# A minibinder against a fungal glutaredoxin domain

The binder covered a patch on a glutaredoxin domain-containing protein from Ascomycota. At its center, a loop bearing a tyrosine and a cysteine ran into a proline at the start of a helix. Lysines, an arginine and a stretch rich in aspartate and glutamine bordered it. All structures and binding effects described here were computed, and none was measured.

Target sequence: MSSAKAKAQNIIDQNGVAVFSKSYCPYCKATKELLSKSGAKFYALELDQIDDGADIQNALAEMTSQRSVPNIFINKQHIGGNSDLQALKKDDLKSKLTAASAL

Starting binder, 77 residues: SDEDAGNMTPEELKEAVMELFMELMRLIERGEITERQIRARVAREMRKVRKHPQLIRVLKDMREDLLRLYEKVKRAQ

The two are predicted to dock like this:
């Protein structure tokens, strides 16, 4: 397992909600706003601000078939991007966040 | 001007970078900008924040994402 893949997996495993993000991306901002409004505890890693961000993004693409950000995980499950998160019904999102111990 | 970044708060700088990203994405998707122009526009922003290495890093990452989008749109035509 590559160093970047191991780091991505650890972040997914260690956090009920993990958001792989870029600081300049408005869809990443929208994801964080929805999660904050929902009262969610989440970890966001800004890939544009760290030396190994590109390697982590490549690893996520390999693991999920999604290179785009935001790349969102709840309870170790790949949710997808912002549109996938926004498409969840409010009760479904709350149920997922509760199962992740992120409320 | 190019030196206005010194008067901006960190939050204002973040918003400006996000607005630039959105502007350039729109131009790329509409076919209204060349690769040379994308590079020049980002370079201009990097000069404004030349004393802020973390913002330079952010802008370099953003440039590569925009160029990736540019090539994707070009191939779809």
């Amino acid at each position: 397992m590559s160093s970047a893949k191991a780091k991505a997996q650890n972040i997914i495993d260690q956090n009920g909600v993990a958001v792989f993000s870029k600081s300049y991306c408005p869809y990443c901002k929208a994801t964080k706003e929805l999660l904050s409004k929902s009262g969610a505890k989440f970890y966001a890693l800004e890939l544009d601000q760290i030396d190994d961000g590109a390697d982590i993004q490549n690893a996520l693409a390999e693991m999920t078939s999604q290179r785009s950000v935001p790349n969102i995980f709840i309870n170790k499950q790949h949710i997808g991007g912002n549109s996938d998160l926004q498409a969840l019904k409010k009760d479904d999102l709350k149920s997922k966040l509760t199962a992740a111990s992120a409320l | 001007s190019d030196e206005d970044a010194g008067n901006m708060t960190p939050e204002e700088l973040k918003e400006a970078v996000m607005e630039l990203f959105m502007e350039l994405m729109r131009l790329i998707e509409r076919g209204e900008i060349t690769e040379r122009q994308i590079r020049a526009r980002v370079a201009r922003e990097m000069r404004k924040v030349r004393k802020h290495p973390q913002l330079i890093r952010v802008l370099k990452d953003m440039r590569e994402d925009l160029l990736r989008l540019y090539e994707k749109v070009k191939r779809a035509q």

Binder helix 2 laid M18, F21 and M22 against the target's Y24 and P26 region. Binder helix 4 also met target Y24, along with the surrounding K22, D48, Q49, D51 and R67. A script chose the changes, all in the binder, and each trial was built on and compared with the best design so far.

## Helix 4 and the polar border

Trial 1 made Q54T, V58S and M62I, and predicted affinity rose. V58 had only grazed the target, whereas S58 hydrogen-bonded to target S23, D48 and Q49 and rested against Y24. T54 kept a backbone hydrogen bond to target Q49, and I62 stayed on Y24. Binder R57 gained a bond to the Q49 backbone, while D65 lost its bonds to target K22 and Y24. Placing a hydroxyl among polar groups was the likeliest benefit, although it was not isolated. All three changes were carried forward.

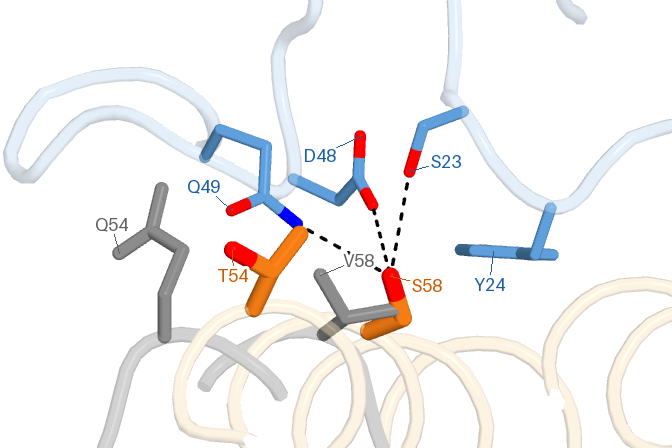
V58S and Q54T beside target S23, Y24, D48 and Q49, with old side chains gray, new ones orange and target residues blue. Here and below, any dashes link polar atoms that lie close in one sampled model; the text counts only contacts that most of the models share.

In trial 2, F21T, D65I and R68F were predicted to impair binding severely, and the variant could not be placed reliably. Removing the F21 ring from target Y24 and P26 may have outweighed any relief of repulsion between binder R68 and target R67.

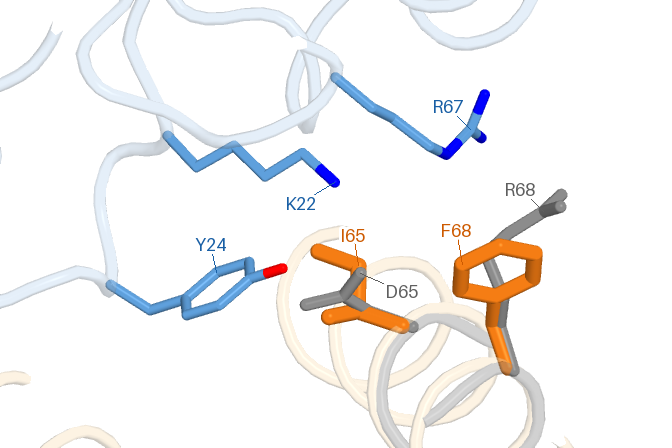
D65I and R68F near target K22, Y24 and R67, with the variant laid onto the earlier design's pose.

With E15D, D61Y and R68P in trial 3, predicted affinity was much lower. The shorter D15 lost the salt bridge to target K29. Y61 reached the backbone of target L47 but gave up the salt bridge to K22 and the hydrogen bond to Y24. P68 made no lasting contact and may have strained helix 4.

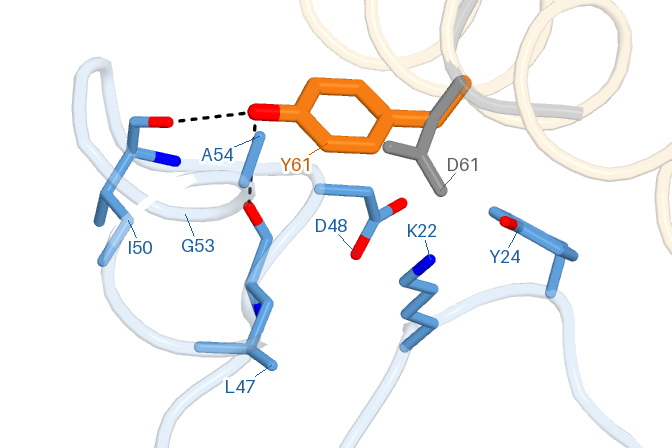
D61Y among target K22, Y24, L47 and D48.

## Helix 2 against Y24 and P26

Trial 4 combined M22Y, I62V and R68M, and predicted affinity fell sharply. The new residues kept their predecessors' partners, target P26, Y24 and R67 respectively, so the contacts did not explain the decline.

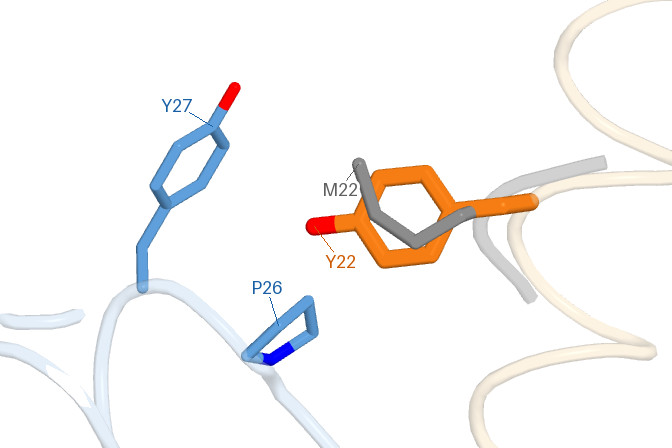
M22Y beside target P26 and Y27.

V17W, M18I and T54V followed in trial 5, with a large drop in predicted affinity. W17 only brushed target Y24 despite its bulk. The branched I18 no longer reached target K29 as methionine had, V54 lacked the backbone bond to Q49, and binder S58 lost its hold on S23 and Y24. Both helices seemed to fit less well.

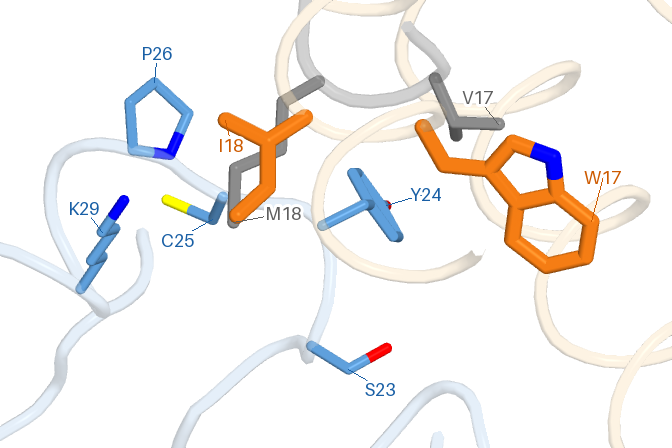
M18I and V17W near target Y24, P26 and K29.

Trial 6 introduced M18L, R57D and R68Y, which were predicted to impair binding greatly and left the binder's position uncertain. R57 had formed a salt bridge with target D51, so an aspartate there would probably have replaced attraction with repulsion.

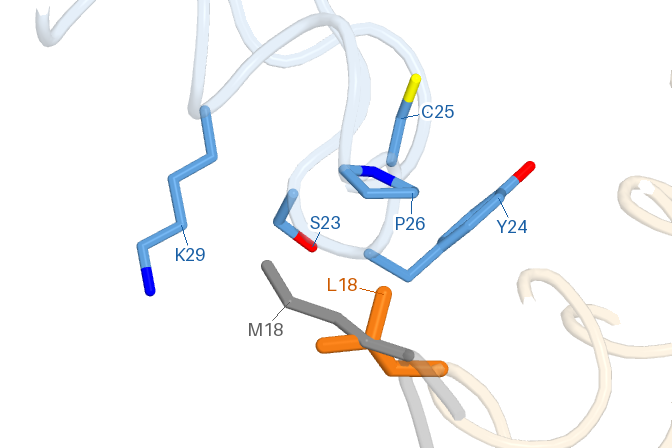
M18L near target Y24, P26 and K29.

## The two helices on either side of Y24

For T54E, S58V and I62M, in trial 7, predicted affinity was far lower. E54 made no persistent contact. V58 still leaned on target Y24 but, lacking a hydroxyl, dropped the bonds to S23, D48 and Q49. M62 remained against Y24, and renewed bonds from binder D65 to target K22 and Y24 evidently did not compensate.

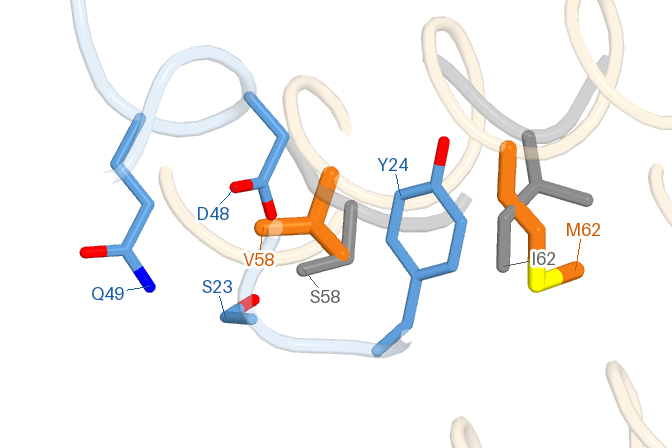
S58V and I62M beside target S23, Y24, D48 and Q49.

Trial 8 tested F21M, S58Y and I62P. Predicted affinity fell steeply, and no dependable binding arrangement emerged. Tyrosine was probably too large for the space serine had filled, and proline, which lacks a backbone amide hydrogen, may have disrupted helix 4.

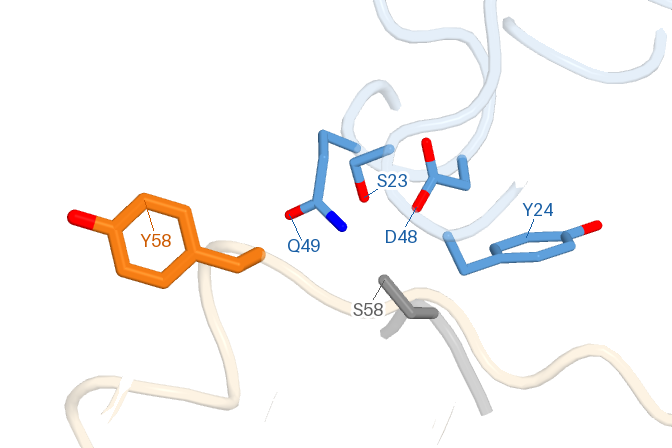
S58Y near target S23, Y24, D48 and Q49, with the variant laid onto the earlier design's pose.

V17D, F21S and R68H, in trial 9, were predicted to impair binding heavily, with the modelled complex left in doubt. The first two put small polar groups where nonpolar side chains had faced target Y24, which plausibly removed its hydrophobic cover.

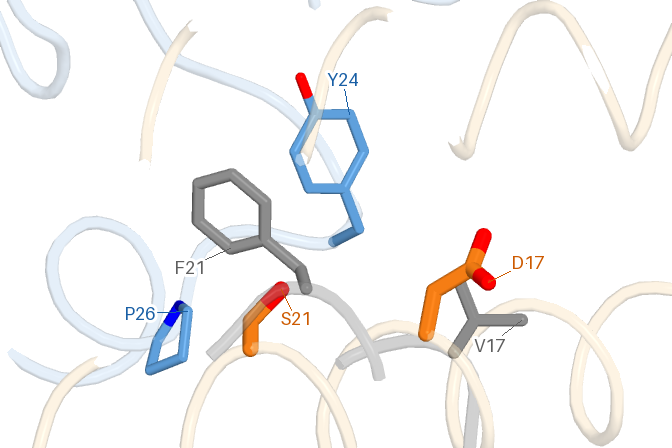
F21S and V17D near target Y24 and P26.

Trial 10 brought E15R, F21M and D65N; predicted affinity was much lower and the placement unreliable. Arginine set a positive charge where E15 had paired with target K29, and methionine lacked the flat ring that had met Y24 and P26. Either could have contributed.

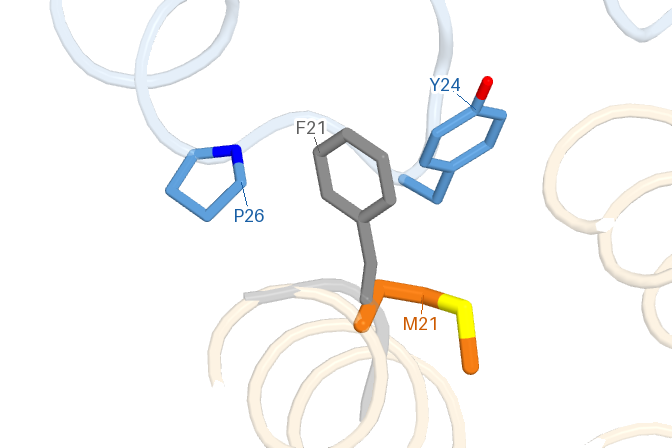
F21M near target Y24 and P26, with the variant laid onto the earlier design's pose.

After M22R, S58V and I62M in trial 11, predicted affinity dropped a long way. R22 still touched target P26 and M62 still touched Y24, but V58 again lacked serine's hydrogen bonds. Binder T54 and R57 also lost their backbone bonds to target Q49, suggesting that this polar cluster had loosened as a whole.

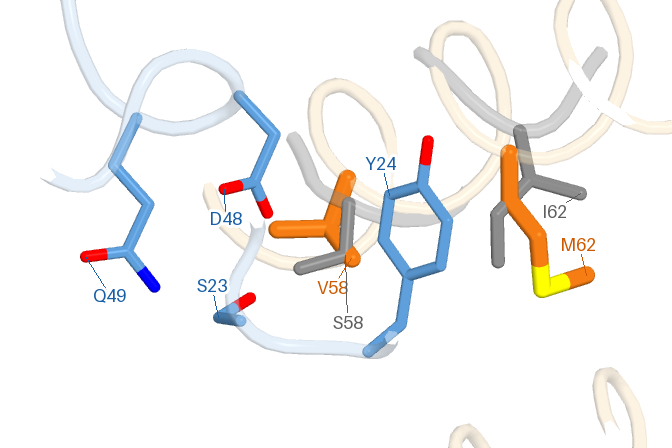
S58V and I62M next to target S23, Y24, D48 and Q49.

Trial 12 made V17A, F21L and I62V, and predicted affinity was far lower. A17 and V62 both lay against target Y24, but L21 kept no stable contact, and binder M22 came away from P26. Leucine appeared unable to span the surface the ring had covered.

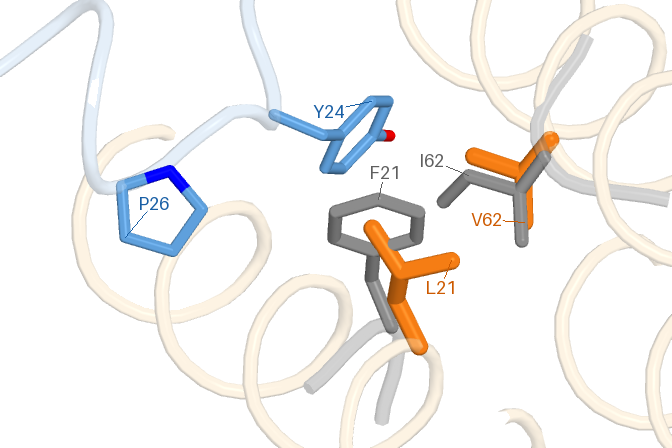
F21L and I62V beside target Y24 and P26.

In trial 13, M18N, M22Q and S58T were predicted to impair binding substantially. The binder shifted: N18 retained only target Y24, Q22 stayed on P26, and the backbone bonds to Q49 disappeared. T58 hydrogen-bonded to target D48 alone. Its extra methyl may have crowded the site, though the loss of nonpolar surface on helix 2 could equally have moved the binder.

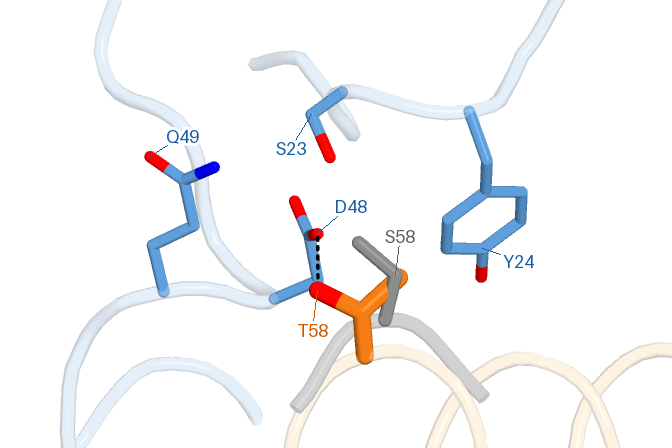
S58T among target S23, Y24, D48 and Q49.

With D61T, I62R and R68I in trial 14, predicted affinity fell greatly and the binder had no trustworthy position. Threonine could not reproduce the salt bridge from D61 to target K22, and arginine brought charge to a previously nonpolar contact with Y24.

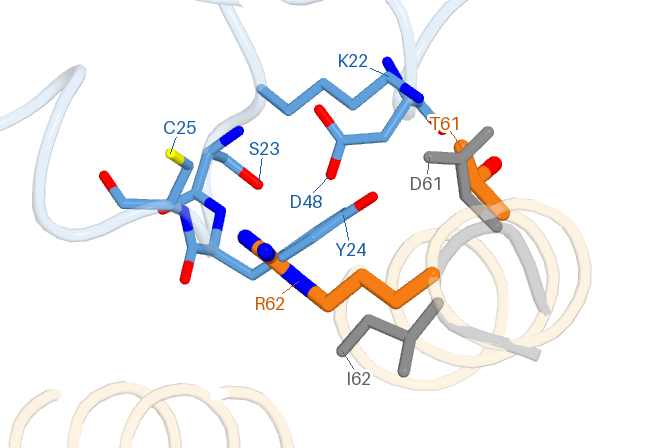
D61T and I62R near target K22, Y24 and D48, with the variant laid onto the earlier design's pose.

## The Y24 to Y27 segment and its flanks

Trial 15 combined F21Y, T54Q and I62M, and predicted affinity was higher. Y21 kept the ring contacts with target Y24 and P26 and added C25. Q54 lay against target Q49 while preserving the backbone bond, M62 stayed on Y24, and binder D65 regained its salt bridge to K22. The benefit may have come from fuller packing around an intact S58, but no change could be credited alone. This became the best design so far.

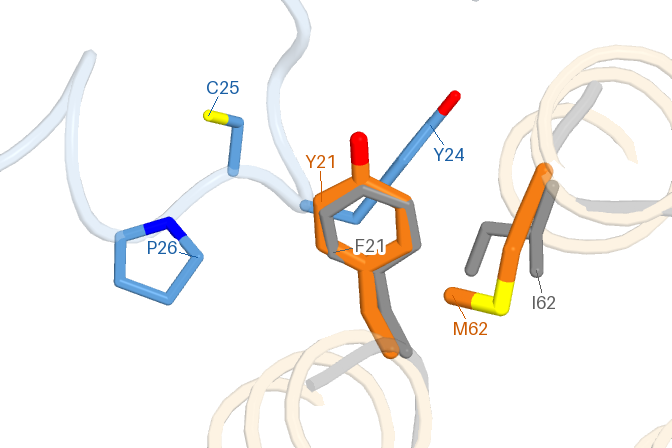
F21Y and I62M beside target Y24, C25 and P26.

M18F, S58D and D65Q, in trial 16, were predicted to impair binding severely, and the predicted arrangement was uncertain. D58 would have placed a negative charge beside target D48, Q65 could not form the salt bridge to K22, and the rigid F18 may have fitted less well than methionine.

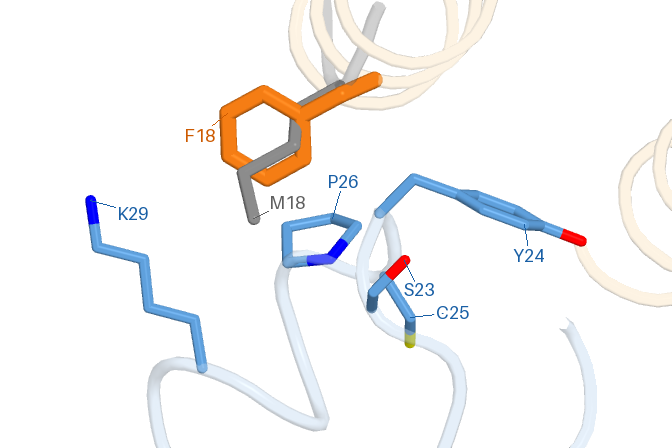
M18F near target Y24, P26 and K29.

Trial 17 applied V17A, Y21F and M22F, whereupon predicted affinity fell sharply. F21 touched the same target residues as tyrosine, including C25, so that contact did not require the hydroxyl. A17 had no lasting partner, and F22 kept target P26 but lost Y27. Binder Q54 left target Q49, hinting that changes in helix 2 had affected the seating of helix 4.

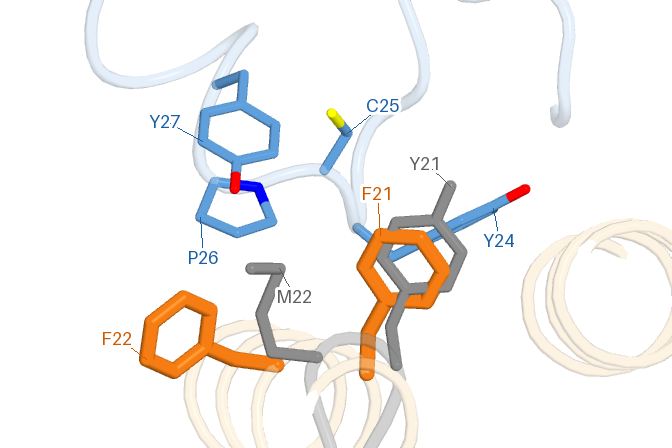
Y21F and M22F beside target Y24, C25, P26 and Y27.

For R57I, D61E and R68Q in trial 18, predicted affinity was much lower. I57 still touched target Q49 but lost the bond to its backbone and the salt bridge to D51. E61 kept only target D48, losing K22 and Y24, which suggested that length mattered as well as charge. Q68 had no consistent contact.

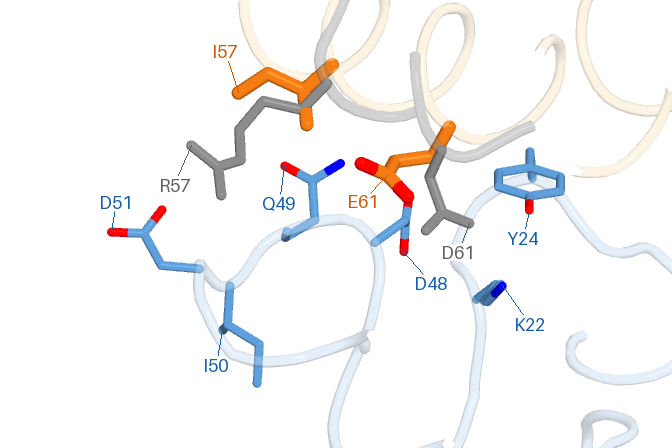
D61E and R57I near target K22, Y24, D48, Q49 and D51.

## The resulting interface

The design from trial 15 was the best overall, with a confidently modelled interface and far higher predicted affinity than the start. Because positions 54 and 62 had reverted, it differed from the start only by F21Y and V58S.

Final binder: SDEDAGNMTPEELKEAVMELYMELMRLIERGEITERQIRARVAREMRKVRKHPQLIRSLKDMREDLLRLYEKVKRAQ

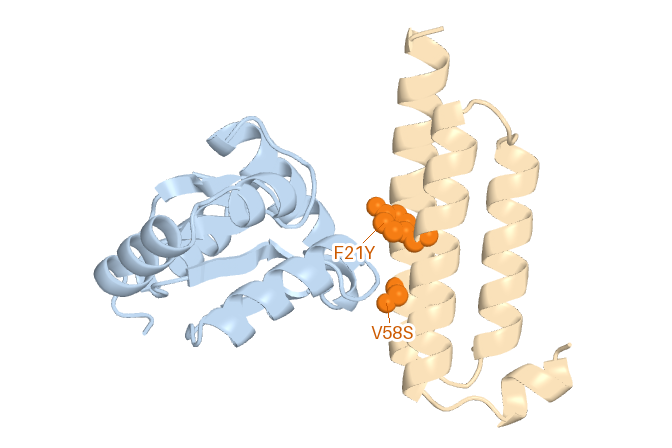
The whole final complex, with the target pale blue, the binder pale orange and side chains that differ from the start as orange spheres.

## What the target wants from a binder

The predictions favored enclosing target Y24 and P26 with an aromatic ring at binder position 21 and flexible, nonpolar methionines at 18, 22 and 62, although isoleucine at 62 also appeared in an improved design. At 58 they favored serine, a small hydroxyl-bearing residue able to bond with target S23, D48 and Q49, supported by glutamine or threonine at 54. Complementary charges completed the interface: binder E15 with target K29, R57 with D51, and D61 and D65 with K22.

The predictions disfavored designs with a nonaromatic residue at 21, a larger or acidic residue at 58, proline in helix 4, reversed charges at 15 or 57, or a replacement for D61. Binder R68 remained close to the like-charged target R67, yet no variant replacing it improved predicted binding. Since changes were always made in groups, these preferences were inferences from combinations.